# Side-chain replacements in a minibinder for a mannose-6-phosphate isomerase domain protein

The target is a mannose-6-phosphate isomerase type II C-terminal domain-containing protein from a Gammaproteobacteria bacterium.

Target sequence: MVMSKIQSILEDKQEKVIRPWGYYHLLVKTNEYLIKQIVILPKKSISLQKHKHRSEHWIVLNGEADIVIDNKIMLLKESESAFVPANKKHKITNNLSQPLIILETQLGKILSEEDIIRYDVDYTK

Starting binder: DRERERRDREVLARVVPAIKALPPLDELARQGRLEEAERQHLAAEREVEPLRQEDISPFVRRIVREVARVARRAFERVRRARARAQ

Computed backbone of the complex, before any changes:
Amino acid sequence: MVMSKIQSILEDKQEKVIRPWGYYHLLVKTNEYLIKQIVILPKKSISLQKHKHRSEHWIVLNGEADIVIDNKIMLLKESESAFVPANKKHKITNNLSQPLIILETQLGKILSEEDIIRYDVDYTK
Amino acid sequence: DRERERRDREVLARVVPAIKALPPLDELARQGRLEEAERQHLAAEREVEPLRQEDISPFVRRIVREVARVARRAFERVRRARARAQ
């Protein structure tokens, strides 16, 4: 049904997934790409991880992101972006007192949460 | 409104190619392939610029705007690098 597909897109925009570092909304999911709006609370980090079968592109919508990709440290300001190749370790930290909001686009043919390998777990950040 | 929801979906699908092109722009510039980087930026901008005029939701409009800003900032970096290489 055409209505169910349209409603799915809108419902994805409204779905909120809670994590220790903040939350995200799944905006679009297809077989080849997926788009999330990620909110990282002040002083929190998405722990170091990598994905074997997908790449990611990050655009900062609000705040500043301290990131590590393949051991390279960089700072992304609003409207700046970074590309995370498949199979590269990466981490995102919000060192500011305001929310960090990132548009994340996942690219690849396997976009499963089971494709995540985590290397540290930050229960307090 | 069903027409806006359909248009949102169509616009998002057209934004993805522009997002995919952004990492190659930075990589091409790093490799000194500045003319190719400029060409890729223009292609990405051609995909995104018309989407700014679509009757889409405020959220999708923000996505289009931010992708366009990222592409433009990357282009300016390439232009500066090319000018210094002259």

Every structure and outcome here comes from computer prediction, and none has been measured in the laboratory.

## Helices 1 and 3 against the target's strands

Q: Binder I19, in helix 1, rests against target H57 and T105, while binder F59, in helix 3, meets target L27 and Q37. What does I19P/F59Y do?

A: The mutant ranks lower than its parent, the starting design, and cannot be placed reliably on the target. Proline may disrupt helix 1, though the tyrosine could also contribute.

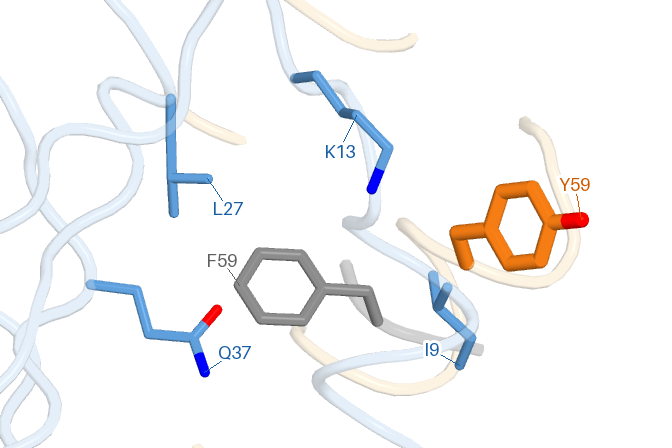
F59Y near target I9, K13, L27 and Q37, with the old side chain gray, the new one orange and target residues blue. Each close-up shows one of several predicted models, with close polar atoms joined by dashes; the discussion ignores those that don't recur across predictions.

Q: Binder A13 grazes target Y33, and binder P23 lies against target F83. How does A13L/P23N compare?

A: It ranks about level, so the parent stays. The binder repositions, with its L13 reaching target V28 and its N23 still meeting F83, to no net benefit.

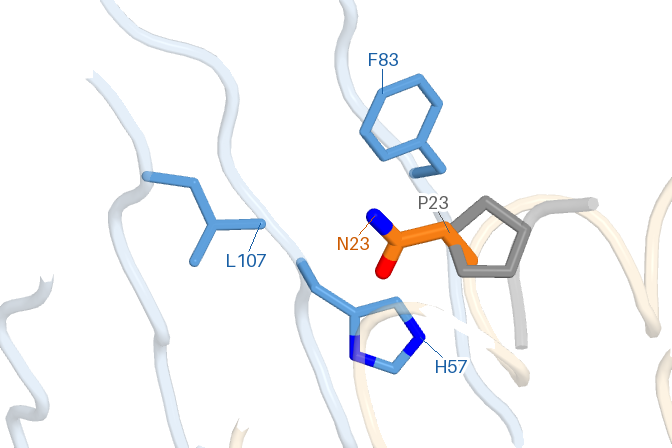
P23N with target H57, F83 and L107.

Q: In helix 3, V67 just brushes target I59, and R69 hydrogen-bonds to target S79. What about V67K/R69T?

A: Predicted affinity decreases, and no dependable binding mode emerges. Lysine may bring charge to a nonpolar patch, or threonine may be too short to reach S79.

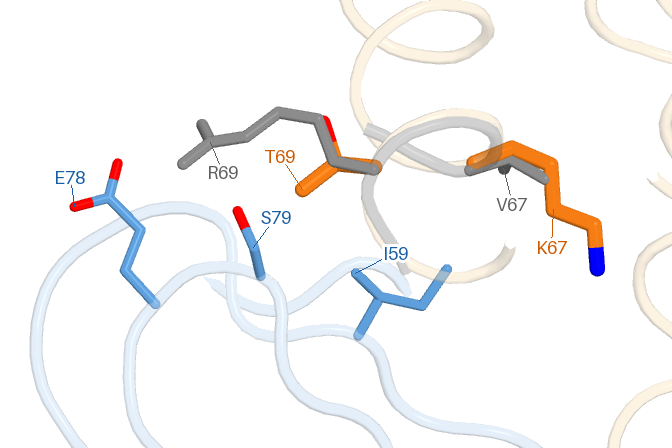
V67K/R69T laid onto the parent's pose, with target I59, E78 and S79.

Q: Binder R2 makes no lasting contact, while binder I19 touches target H57 and T105. What follows from R2K/I19V?

A: This is a poorer predicted binder, with an uncertain placement. Valine's shorter reach is the likelier cause, although the replacements are not tested apart.

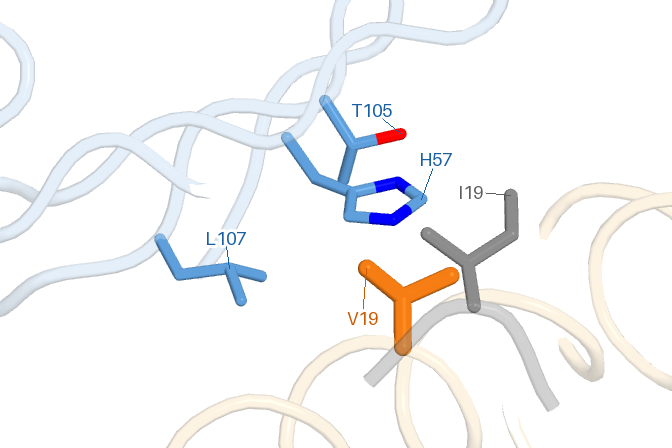
I19V with target H57, T105 and L107.

Q: What if I19M alone changes that contact with target H57 and T105?

A: The mutant ranks lower, again without a trustworthy docked position. Methionine is nonpolar too, so the site probably depends on isoleucine's particular size and branched shape. The starting design remains the parent.

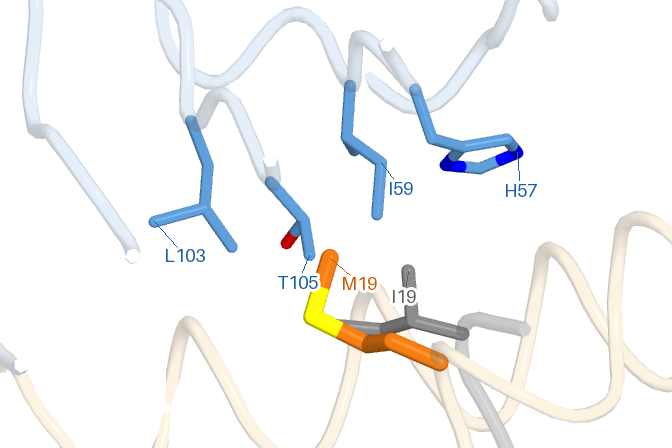
I19M with target H57, I59, L103 and T105.

## Helix 3 and the region around target L61 and S79

Q: Binder V70 sits against target I59 and S79. What does V70A do?

A: Predicted affinity increases, and this mutant becomes the parent. Alanine keeps the I59 contact as the binder settles into a different position. A smaller side chain, also better suited to a helix, may let helix 3 sit more comfortably.

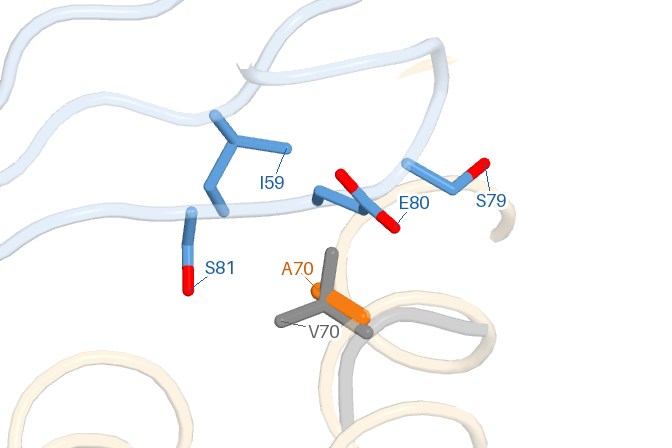
V70A with target I59, S79, E80 and S81.

Q: Binder F59 now touches target I9, L10, K13, L27 and Q37, and binder R62 hydrogen-bonds to the backbone of target L61. How does F59L/R62K fare?

A: It ranks higher and is carried forward. Binder L59 retains target L27 and Q37. Binder K62 keeps the backbone bond, leans on L61 and forms a salt bridge with target E78, which may explain part of the gain. Binder E66 also ends up near E78, placing like charges together.

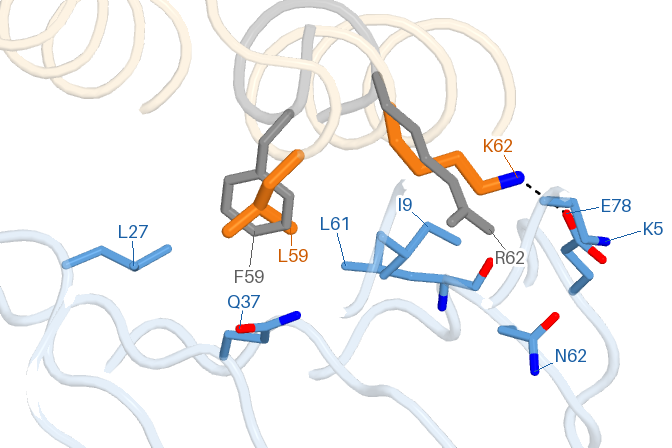
F59L/R62K with target K5, I9, L27, Q37, L61, N62 and E78.

## Contacts along both helices

Q: Binder R9 has no consistent partner, and binder P23 contacts target H57 and F83. What comes of R9E/P23H?

A: The mutant is a better predicted binder and the next parent. Binder E9 stays clear of the target, and binder H23 meets F83. Binder I19 gains a backbone hydrogen bond to H57, while binder L22 moves from H57 to target I59. Histidine's ring may suit F83, but neither replacement can take sole credit.

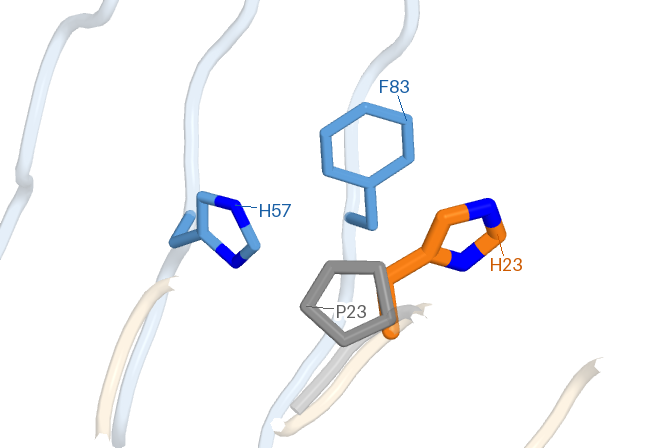
P23H with target H57 and F83.

Q: Binder I19 has that backbone bond and also touches target H57 and T105, while binder R69 lies along target S79. What does I19P/R69K do?

A: Predicted affinity decreases sharply, and no reliable complex is found. Proline is the main suspect, since it breaks helical hydrogen bonding and other mutants at position 19 also lose ground.

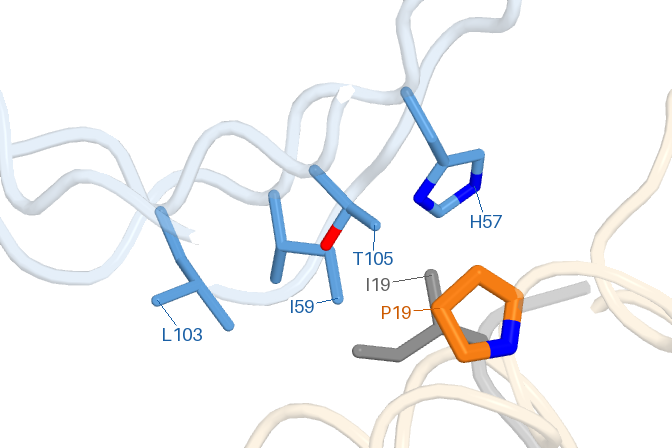
I19P with target H57, I59, L103 and T105.

Q: Binder K20 rests on target L107. Does K20R change anything?

A: The rank is essentially unchanged, and the parent stays. Arginine makes the same contact, probably through the nonpolar stem that both residues offer.

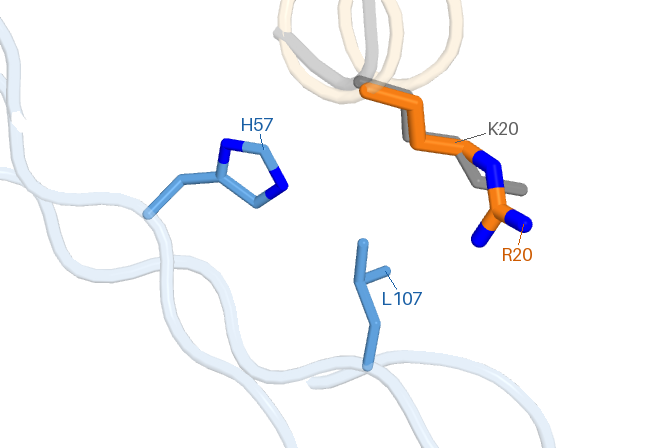
K20R with target H57 and L107.

Q: Binder K62 touches target I9 and L61, bonds to the L61 backbone and pairs with target E78. What happens with K62R?

A: This reversion ranks lower. Arginine bonds to target Q37 instead, and the binder moves. Binder R69 takes over the E78 salt bridge, but binder L59 loses target I9 and Q37, and binder I63 loses target L103. Lysine's slimmer tip apparently fits in a way that charge alone cannot supply.

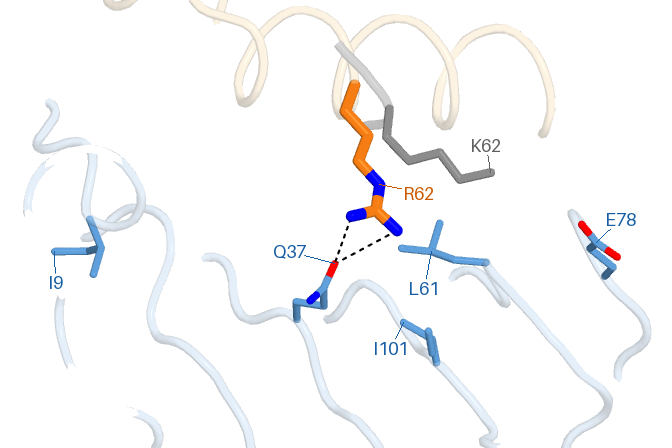
K62R with target I9, Q37, L61, E78 and I101.

Q: Binder L12 nestles against target L27 and V28, and binder R73 touches target S79. How does L12E/R73L perform?

A: It is a far poorer predicted binder, with no credible placement. Putting a carboxylate against nonpolar side chains is plausibly the main cost, though R73L may add to it.

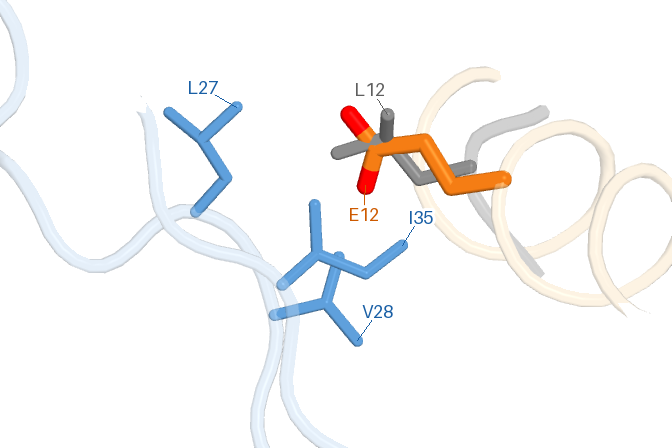
L12E with target L27, V28 and I35.

Q: Binder V16 contacts target Y33. What if V16L/R73M changes both this residue and the arginine beside target S79?

A: Predicted affinity holds about steady, so the parent is kept. Both new side chains retain their partners as the binder shifts. Contacts are traded: binder K20 gains target H57, for example, while binder I19 loses it. Arginine seems dispensable at position 73.

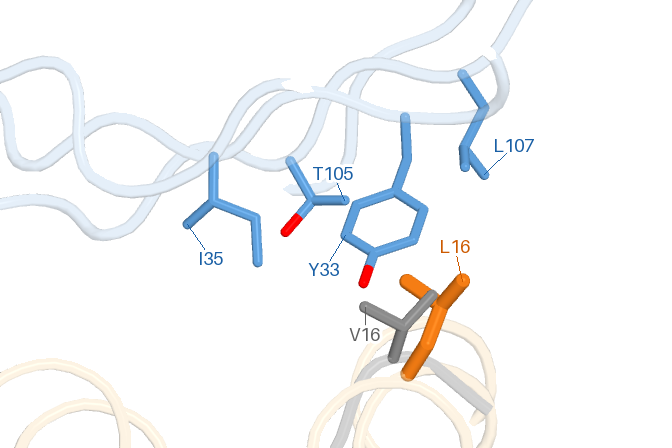
V16L with target Y33, I35, T105 and L107.

Q: Binder H23 meets target F83, while binder V67 only skims target I59 and L103. What results from H23S/V67I?

A: The mutant ranks much lower. Serine still touches F83, and isoleucine engages I59 and L103 more fully. However, the binder is displaced: its K62 loses target L61, and its L59 loses target Q37. Extra bulk at 67 may lever helix 3 away, or serine may support helix 1 less well.

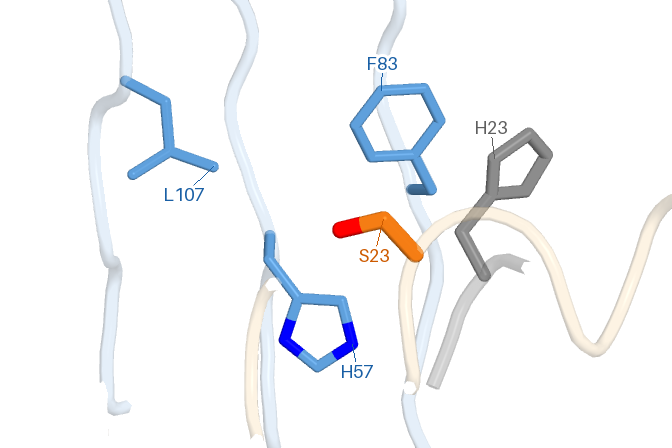
H23S with target H57, F83 and L107.

Q: Target Y33 is touched lightly by binder A13 and more firmly by binder V16. What does A13W/V16Y do?

A: Predicted affinity decreases greatly. Binder W13 reaches target T30 and binder Y16 stays on Y33, but the binder moves, its K20 leaving target L107 and its L59 leaving target I9. Leucine is tolerated at each position, so the paired aromatic rings may be too bulky.

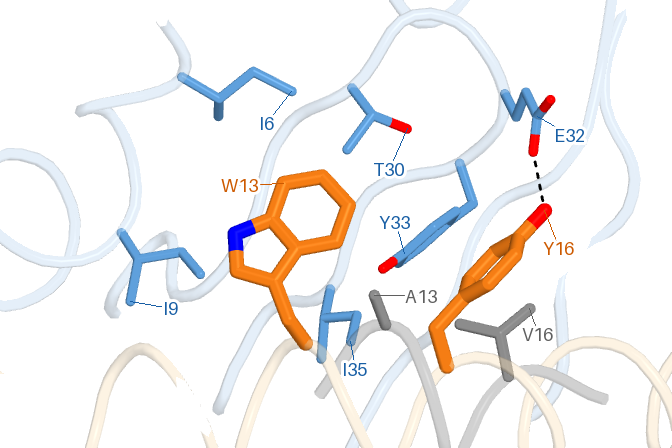
A13W/V16Y with target I6, I9, T30, E32, Y33 and I35.

Q: With binder V16 on target Y33 and binder K20 on target L107, how does V16L/K20M compare?

A: It is a comparable predicted binder, and the parent stands. Both contacts survive, while binder I19 loses its backbone bond to target H57 and binder I63 gains target L61. Position 20 appears not to need a charge.

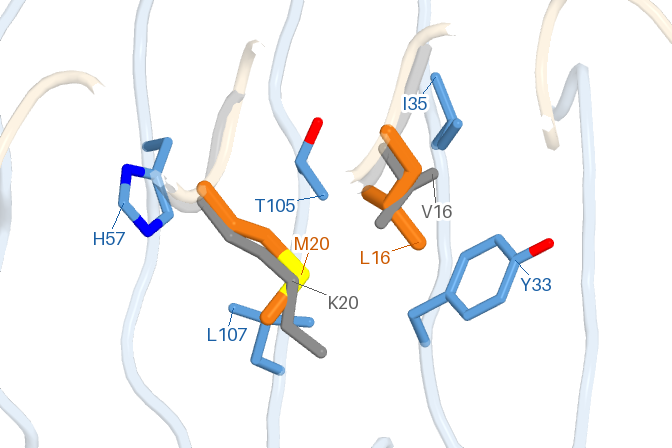
V16L/K20M with target Y33, I35, H57, T105 and L107.

## The surface near target E78 and S79

Q: Binder K20 touches target L107. Binder E66 lies on target L61, hydrogen-bonds to target S79 and sits near target E78. What about K20Q/E66I?

A: This mutant ranks higher and replaces the parent. Binder Q20 only grazes target Y33 and L107, whereas binder I66 fits against L61, E78 and S79. Removing charge repulsion while covering L61 with a nonpolar group probably helps, though E66I is not tested alone.

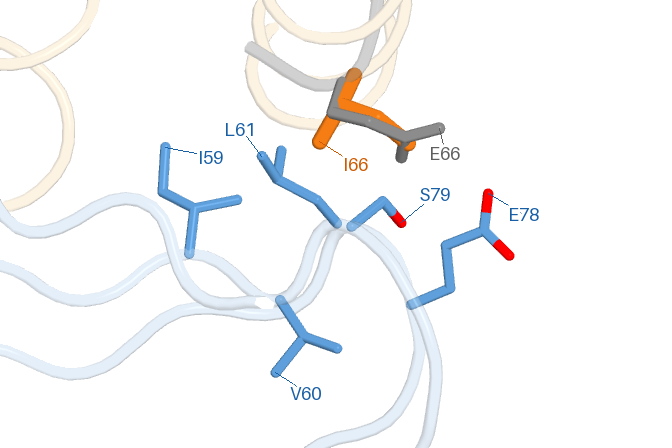
E66I with target I59, V60, L61, E78 and S79.

Q: Binder I56, in a loop, makes no regular contact, and binder A70 lightly touches target S79. What does I56V/A70S do?

A: It ranks about the same, leaving the parent in place. Binder V56 stays out of the interface, and binder S70 hydrogen-bonds to the S79 backbone. The cost of taking the hydroxyl out of water may offset that bond.

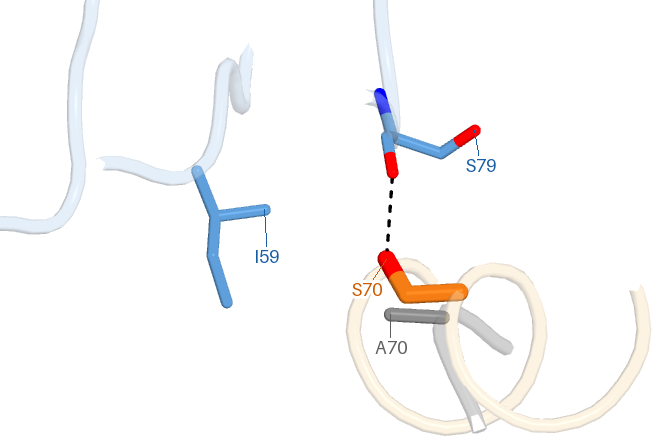
A70S with target I59 and S79.

## The whole interface

The best design carries R9E/K20Q/P23H/F59L/R62K/E66I/V70A. It ranks far higher than the start, and its interface is predicted with confidence.

Final binder: DRERERRDEEVLARVVPAIQALHPLDELARQGRLEEAERQHLAAEREVEPLRQEDISPLVRKIVRIVARAARRAFERVRRARARAQ

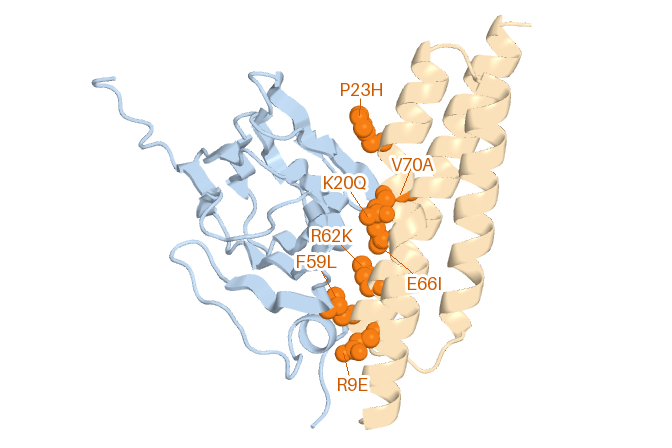
The final complex, with the target pale blue, the binder pale orange and side chains that differ from the start as orange spheres.

The predictions favor a largely nonpolar face against the target's strands. On helix 1, that means leucine at 12 for target V28, valine or leucine at 16 for target Y33, and isoleucine at 19, which ends up against target I59. Binder L22 and H23 meet target H57 and F83, respectively, while position 20 accepts varied side chains.

On helix 3, binder L59 covers target I9, L27 and Q37, and binder I63 covers target L61 and L103. Lysine is preferred to arginine at 62, where it links the target's L61 backbone and E78. Position 66 appears to suit a nonpolar residue, and 70 a small one such as alanine or serine. Binder R69 and R73 border target S79.

The predictions argue against replacing binder I19. Less certainly, since these changes come in pairs, they disfavor acidic residues at 12 or 66, large aromatics together at 13 and 16, and added bulk or charge at 67.